Student: The site on cyclic pyranopterin monophosphate synthase poses a mixed chemical problem: an exposed strand edge needs hydrogen bonds, while the helix beside it presents greasy side chains among polar and charged ones. How does an 84-residue minibinder satisfy both?

The target is: MVDVGAKPSTTRLARAEATVQVGEKLTQLIADNQVAKGDVVTVAQIAGIMGAKRTAELIPLCHNISLSSVKVQATLLKTEQSVRLEASVRCSGQTGVEMEALTAVSVAALTVYDMCKAVSHDICITNVRLLSKSGGKGDFQREESKNGIVTEVE

The starting binder is: GREGPVVATVTAPLPDFESIIAAAKRAVEAAARKAKPSDPYVIVYLNDPADKEQRLAINYERVPADNGRTMFRSLSIEFVPKDQ

Folding the sequences together gives this model.
């Protein structure tokens, strides 16, 4: 583990996203809550939260961090035949929570895949990436100008 | 109290995913039975007494379903502090 004892304890925030391309048939099944294994969106969101809390078990050089908040959003994008996942993670501590946010969306995306895989072999997880972070030395904000996120901050 | 969304809370041991999923399903079904057609969302809290600091909050959004009816679909789940 990396020694972080010299850094100030601050409120640390991170947001991440992932997209699961599920195709037309699965898009309709998810919209109608008719996937045989259950409520895809709810199950994936819960799995993502639990994944965030267990990041240090999966990512060997991450510290075990007590998270004050983990939020997972899921949006069915019917036109894009996809599920968009977004995680927001907060802690008070000396280490950023980027990996916890990324782990949350990754585990949620894998859960969408697992629940839907009986229907399609063409499910694709894409765009697993950091959207923003703050509370450390350098803030980051991914530019998504069409969605109102406009500013990168150092 | 204050008028707001229908809220359902389940307090039970929640040691695994199956228990969490079952509790969420039970709670949203109870909240949906209490909700008026005009209620755009319901909130579910899942509270495990063994976790003294935090609980799950699930925001369910009313969405269109087959045949012109509606249903509740989870918009977001948040792991949040239990008290102020």
């Amino acid at each position: 583990m990396v020694d972080v004892g010299a850094k100030p304890s601050t409120t640390r925030l991170a947001r991440a996203e992932a997209t699961v391309q599920v195709g037309e048939k699965l898009t309709q099944l998810i919209a109608d809550n008719q996937v045989a294994k259950g409520d895809v969106v709810t199950v994936a969101q819960i799995a993502g939260i639990m994944g965030a809390k267990r990041t240090a078990e999966l990512i060997p050089l991450c510290h075990n961090i007590s998270l004050s908040s983990v939020k997972v959003q899921a949006t069915l994008l019917k036109t894009e035949q996809s599920v968009r996942l977004e995680a927001s993670v907060r802690c008070s501590g000396q280490t950023g929570v980027e990996m916890e946010a990324l782990t949350a969306v990754s585990v949620a995306a894998l859960t969408v895949y697992d629940m839907c895989k009986a229907v399609s072999h063409d499910i694709c997880i894409t765009n697993v990436r950091l959207l923003s972070k703050s509370g450390g030395k350098g803030d980051f904000q991914r530019e998504e100008s069409k969605n109102g996120i406009v500013t990168e901050v150092e | 109290g204050r008028e707001g969304p229908v809220v359902a809370t389940v307090t039970a041991p929640l040691p695994d995913f199956e228990s969490i999923i079952a509790a969420a399903k039970r709670a949203v079904e109870a909240a949906a039975r209490k909700a008026k057609p005009s209620d755009p969302y319901v909130i579910v809290y899942l509270n495990d007494p063994a976790d003294k600091e935090q609980r799950l909050a699930i925001n369910y959004e009313r969405v269109p379903a087959d045949n012109g009816r509606t249903m509740f679909r989870s918009l977001s789940i948040e792991f949040v502090p239990k008290d102020q």

Tutor: Its fourth strand pairs with the backbone of target V70, V72 and A74, and its first helix rests on target V43, I46 and M50. All structures here are computed, and the outcomes are predictions from their interfaces, not measurements. Each mutant carries swaps in the binder and is compared with the template, the best design so far.

Student: In the binder, D66 lies near the like charge of target D32, S74 touches target T42 and hydrogen-bonds to Q45, and S76 rests on target K71 and Q73. Is D66R/S74I/S76Q a gain or a loss?

Tutor: A large predicted loss. R66 has no steady contact, Q76 keeps the same neighbours, and I74 touches T42 without bonding to Q45. Binder R73 also lets go of target A31 and L76, and binder L75 loses its backbone bond to Q45. Disruption around Q45 is a plausible cause, though no swap is isolated.

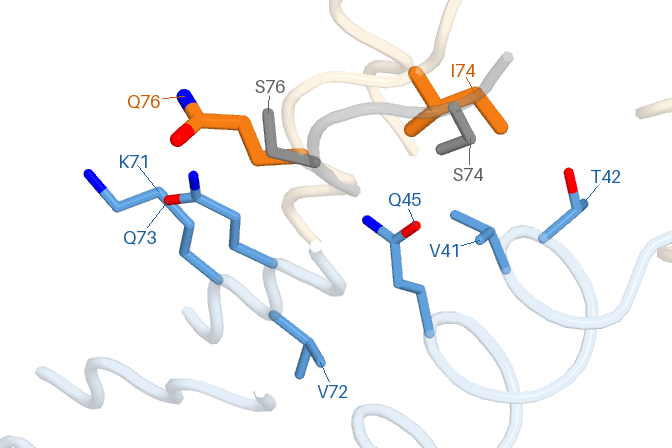
S76Q and S74I near target T42, Q45, K71 and Q73, with old side chains gray, new ones orange and target residues blue. Only one of the repeated predictions is pictured each time, with dashes for its possible hydrogen bonds; the description keeps to bonds found in a majority of the models.

Student: D66H/S74M/P81Y replaces the same D66 and S74, plus a proline that grazes target S68. Does it weaken or strengthen the grip?

Tutor: It greatly weakens the predicted grip. H66 finds no steady partner, Y81 rests on S68, and M74 touches target T42 and Q45 without the hydrogen bond. Binder R73 and L75 lose the same contacts as before, suggesting that a larger, nonpolar residue at 74 disturbs its neighbours.

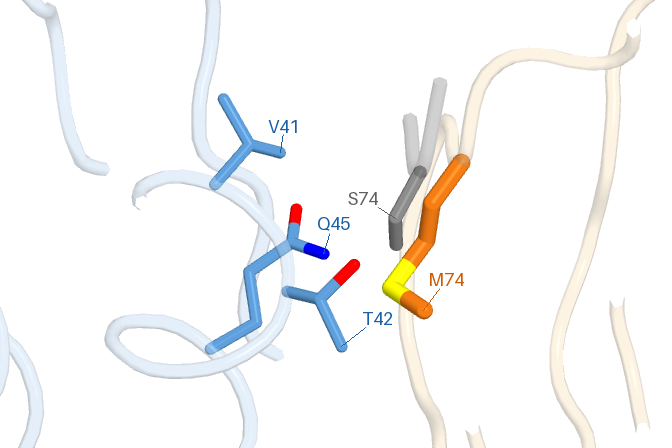
S74M beside target V41, T42 and Q45.

Student: D51E/R73Y/S74Y changes that serine again. Binder D51 has no steady contact, while R73 bonds to the backbone of target A31 and touches L76. Is this an improvement over the template?

Tutor: No, it is predicted to be a long step backward. The binder shifts, Y73 meets target Q34, Y74 only brushes target Q45 and A74, and E51 stays unengaged. All three mutants put bulk at 74, which makes it the common suspect.

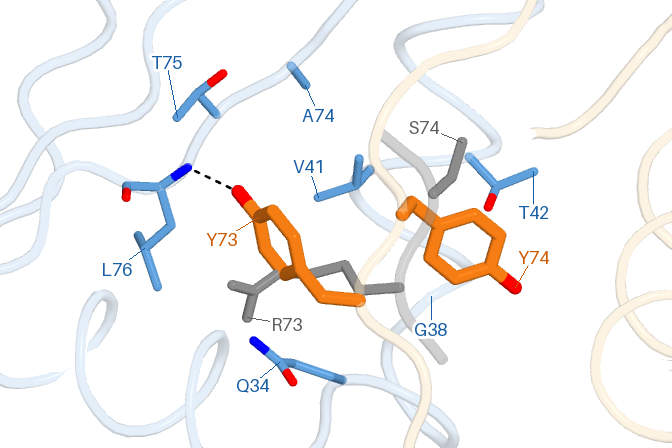
S74Y and R73Y among target Q34, V41, T42, A74 and L76.

Student: Binder Y60 only skims target T42. Should I expect Y60M to boost binding?

Tutor: No, expect little change. M60 has no steady contact, and the contacts of binder R73 with target L76 and binder I77 with T42 lapse. The tyrosine apparently contributes little.

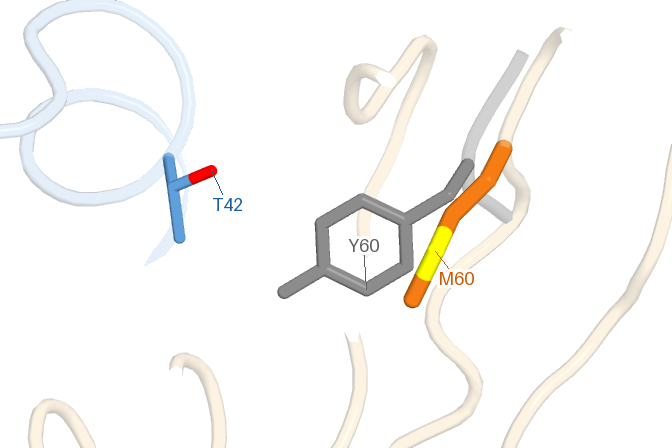
Y60M near target T42.

Student: Binder D66 still sits near target D32. What do you predict for complex formation with D66S alone?

Tutor: It is predicted to be favoured, and this mutant becomes the template. S66 hydrogen-bonds to D32 through both backbone and side chain. The likely benefit is that a small, neutral donor replaces a repelling negative charge.

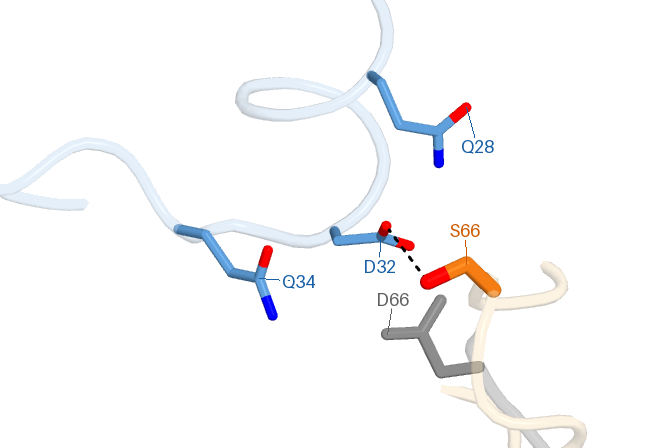
D66S with target Q28, D32 and Q34.

Student: Binder F79 lies against target I49 and K53 and pairs with the V70 backbone. How does F79L alter recognition?

Tutor: Predicted recognition improves, so L79 joins the template. It keeps those contacts. Binder Q54 gains a bond to the target L67 backbone, while binder S74 and E78 lose contacts with target T42 and S69, respectively. Leucine may fit more comfortably than the ring, but the contacts do not settle why.

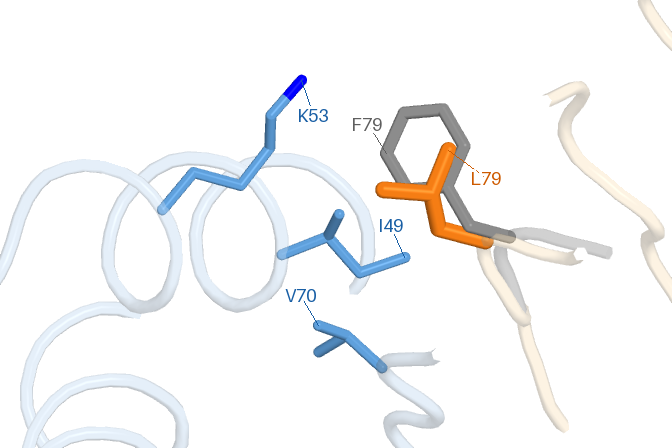
F79L against target I49, K53 and V70.

Student: Binder F17 touches target V43, I46 and M50, binder I20 touches I46, and binder A65 grazes target D32. Is F17W/I20L/A65V a gain or a loss?

Tutor: Seemingly neither; the prediction is a wash. W17 covers target I46, A47 and M50, L20 keeps I46, and V65 leans on D32, while binder I21 loses I46. One greasy arrangement seems to substitute for another.

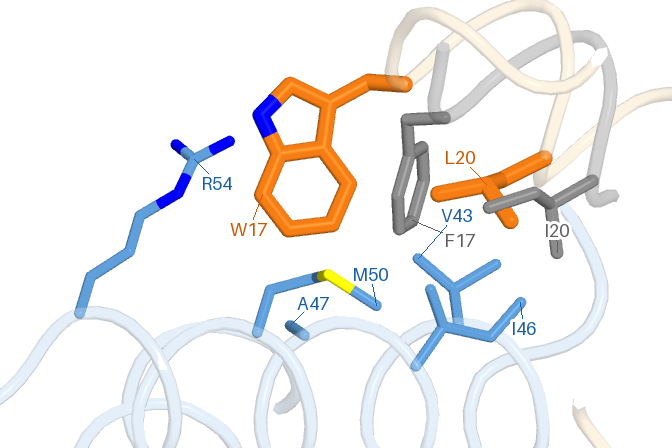
F17W and I20L near target V43, I46, A47 and M50.

Student: With binder A65 just reaching target D32, does A65K weaken or strengthen the grip?

Tutor: Neither, the modelled grip is essentially unchanged. K65 also just reaches D32 and forms no salt bridge, so a nearby opposite charge appears insufficient.

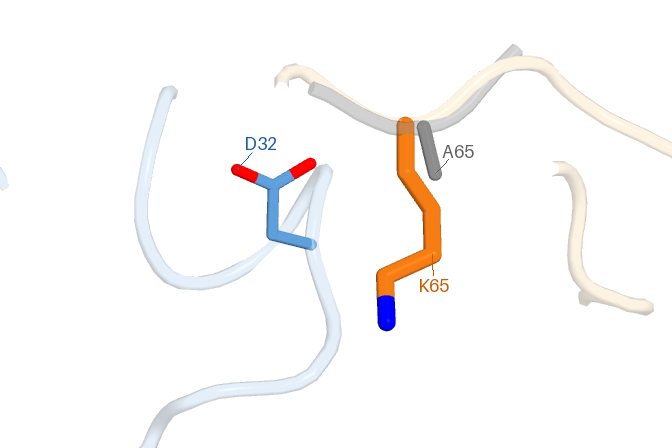
A65K near target D32.

Student: Binder I77 sits against target Q45, I46 and I49 and pairs with the V72 backbone. Is I77V an improvement?

Tutor: No, it is predicted to be on par. Valine keeps all of these, probably because it has the same strand-friendly branching with just one carbon fewer.

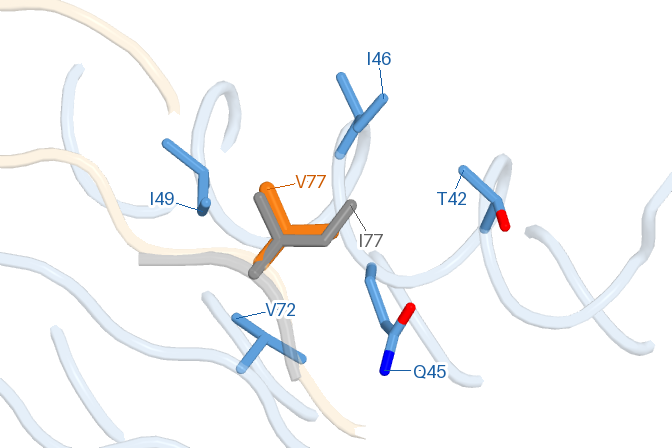
I77V among target Q45, I46, I49 and V72.

Student: Binder I20 touches target I46, binder I21 touches target V43 and I46, and binder V80 skims target S68. Should I expect I20V/I21V/V80L to boost binding?

Tutor: No, expect no real change. V20 keeps I46, V21 keeps only V43, and L80 brushes target S68 and S69. The binder helix seems to tolerate modest trimming.

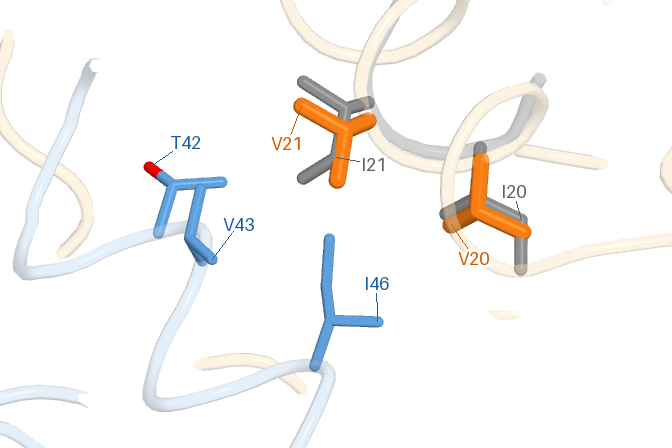
I21V and I20V beside target T42, V43 and I46.

Student: Binder E78 rests on target K71. What does E78L do to complex formation?

Tutor: It is predicted to leave it unaffected. L78 also rests on K71, suggesting that the negative charge is dispensable here.

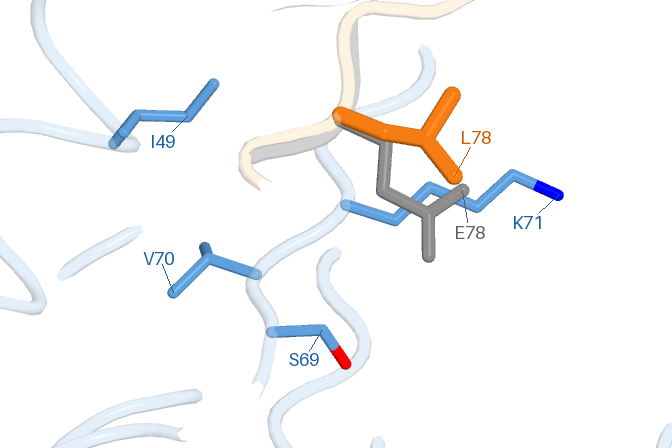
E78L near target S69, V70 and K71.

Student: In the template, I20 touches target I46, V28 has no steady partner, and R73 now lies on target V41. How does I20V/V28R/R73F alter recognition?

Tutor: Computed recognition improves, and all three swaps enter the template. R28 forms a salt bridge with target D39 and a hydrogen bond to N33. F73 covers target V41 and L76, and V20 meets target V43, I46 and M50. Binder L14, F17 and A24 pick up target M50, M115 and T42, respectively, though binder F17 and I21 leave I46. Both the charge pair and the added nonpolar cover could help, but their shares cannot be separated.

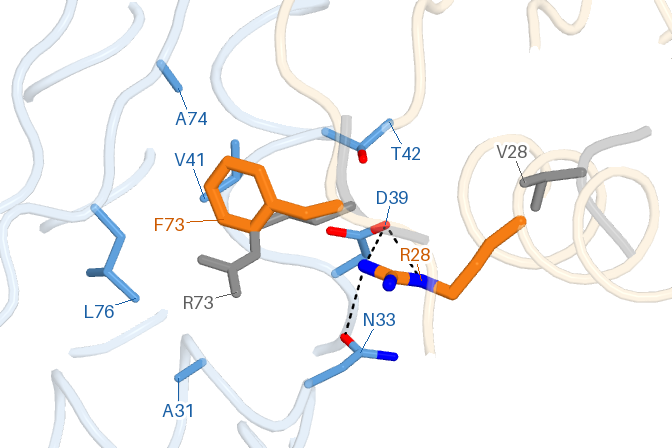
R73F and V28R with target N33, D39, V41 and L76.

Student: Binder I21 now touches target V43 and M115, Q54 grazes target K53, L67 and S68, and S76 lies on target K71 and Q73. Is I21Y/Q54D/S76Q a gain or a loss?

Tutor: A predicted loss. Y21 keeps its partners and Q76 adds hydrogen bonds to target Q45 and Q73, but D54 loses touch. Binder F17 also leaves M115, and binder L75 loses its bond to Q45. The extra hydrogen bonds apparently fail to pay for the rearrangement, and no single swap can be blamed.

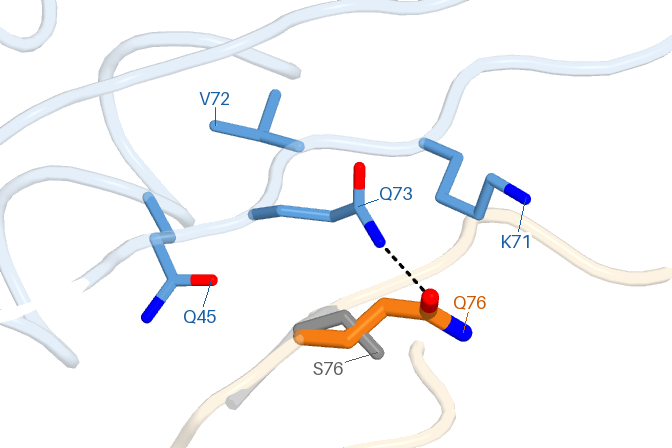
S76Q beside target Q45, K71, V72 and Q73.

Student: Binder R28 bonds to target N33 and D39, S66 bonds to target D32, and L79 nestles against target I49, K53 and V70. Does R28K/S66H/L79H weaken or strengthen the grip?

Tutor: It weakens the modelled grip. K28 keeps only the D39 salt bridge, and H66 touches D32 without hydrogen bonds. H79 bonds to K53 and retains the backbone pairing, but its side chain leaves I49 and V70. Any of these losses could contribute.

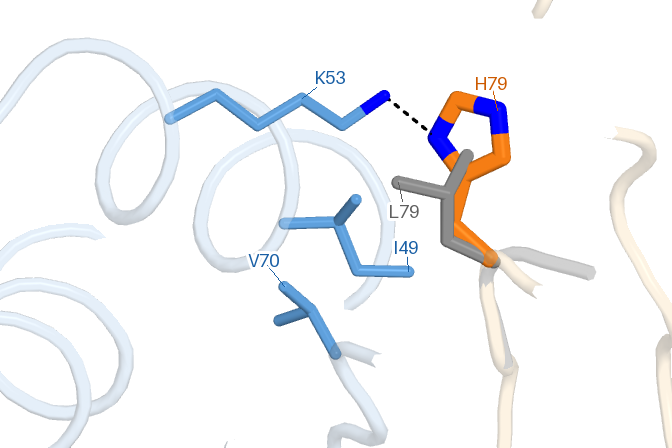
L79H near target I49, K53 and V70.

Student: L79Q changes only that leucine, with its contacts to target I49, K53 and V70. Is it an improvement?

Tutor: No, it is a predicted step backward. Like histidine, Q79 bonds to K53 and keeps the backbone pairing but gives up packing against I49 and V70. A hydrogen bond to a flexible lysine probably cannot replace that nonpolar burial.

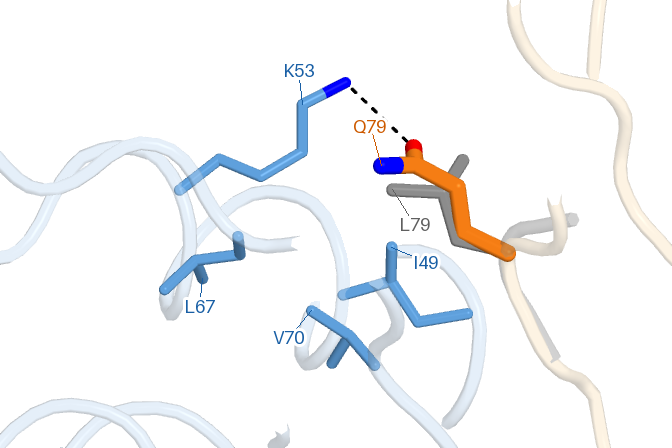
L79Q near target I49, K53, L67 and V70.

Student: Binder L56, on the third strand, reaches target I46 and I49. Should I expect L56V to boost binding?

Tutor: No, expect a decline. V56 makes no steady contact, and binder L14 loses target M50. Valine seems too short to reach the target helix from here.

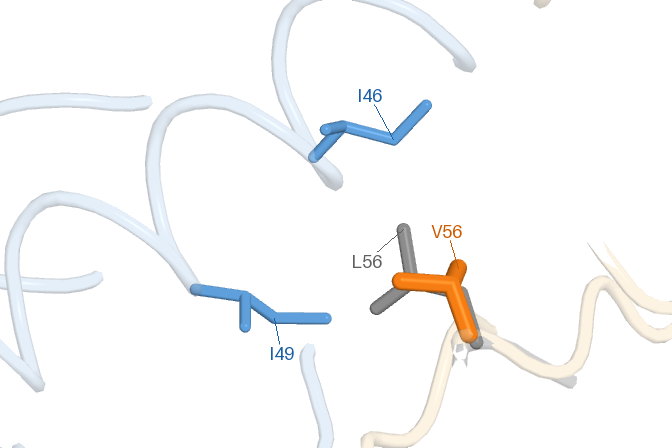
L56V with target I46 and I49.

Student: Binder S74 touches target T42 and bonds to Q45 through backbone and side chain. What does S74T do to complex formation?

Tutor: It is predicted to leave it about the same. T74 keeps the backbone bond to Q45, and its hydroxyl bonds to T42. Binder I77 takes over from L75 in bonding to Q45. A small hydroxyl residue seems able to sustain this network, unlike the larger replacements.

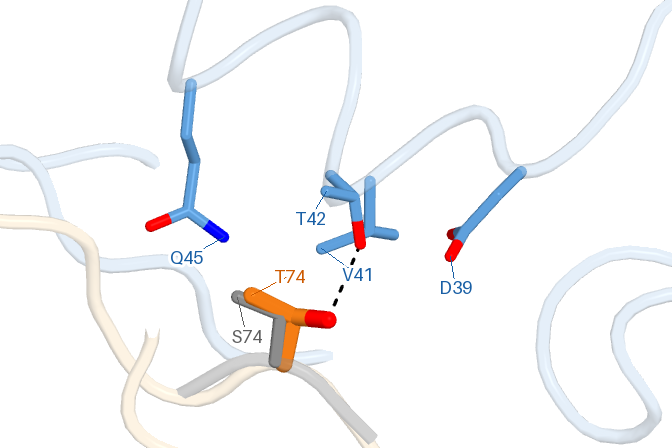
S74T beside target D39, V41, T42 and Q45.

Student: Binder S76 lies against target K71 and Q73. How does S76D alter recognition?

Tutor: Predicted recognition is unchanged. D76 keeps both neighbours without forming a salt bridge to K71, so the added charge seems to bring little.

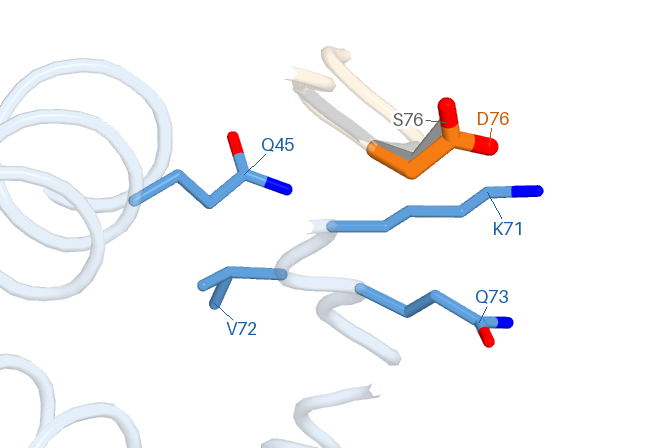
S76D beside target Q45, K71, V72 and Q73.

Student: In this template, I77 touches target T42 as well as Q45, I46 and I49. Is I77V a gain or a loss here?

Tutor: The prediction is again a wash. V77 loses T42 but keeps the rest, including its pairing with target V72. Binder I58 now touches T42, which may compensate.

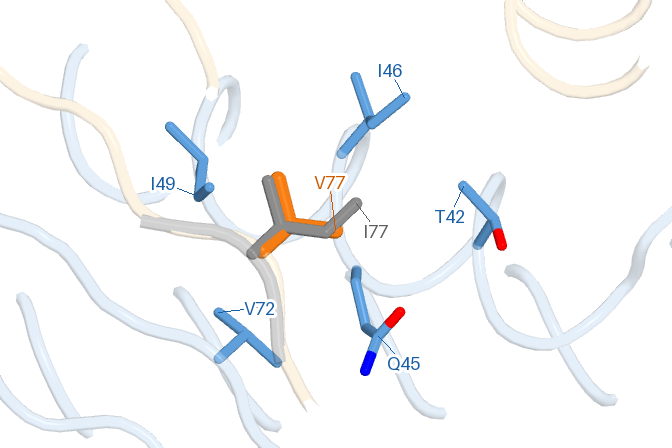
I77V among target T42, Q45, I46, I49 and V72.

Student: Which design comes out best overall?

Tutor: The one carrying I20V/V28R/D66S/R73F/F79L. It is predicted to bind far better than the start, and its interface is modelled with confidence.

Its sequence is: GREGPVVATVTAPLPDFESVIAAAKRAREAAARKAKPSDPYVIVYLNDPADKEQRLAINYERVPASNGRTMFFSLSIELVPKDQ

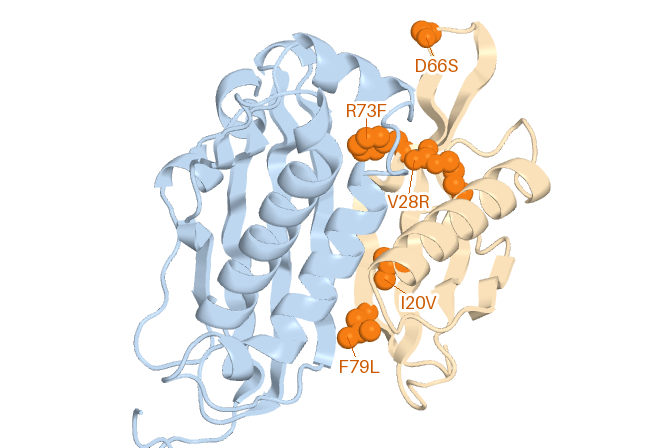
The final complex, with the target pale blue, the binder pale orange and side chains that differ from the start as orange spheres.

Student: What does this target want from a binder?

Tutor: The predictions favour a strand whose positions 75, 77 and 79 pair with the backbone of target A74, V72 and V70, backed by nonpolar side chains over target I46 and I49. That means leucine at binder 56 and 79, and isoleucine or valine at 77. Binder 17, 20 and 21 extend the greasy face, with some latitude in size.

At the rim, they favour serine at binder 66 facing target D32, and serine or threonine at 74 beside target T42 and Q45. Arginine at 28, reaching target N33 and D39, and phenylalanine at 73, covering target V41 and L76, are favoured as a set with valine at 20. Charge seems to matter little at binder 65, 76 and 78.

They argue against a negative charge at 66, a polar residue at 79, a shortened side chain at 56 and, judging only from combined swaps, bulk at 74.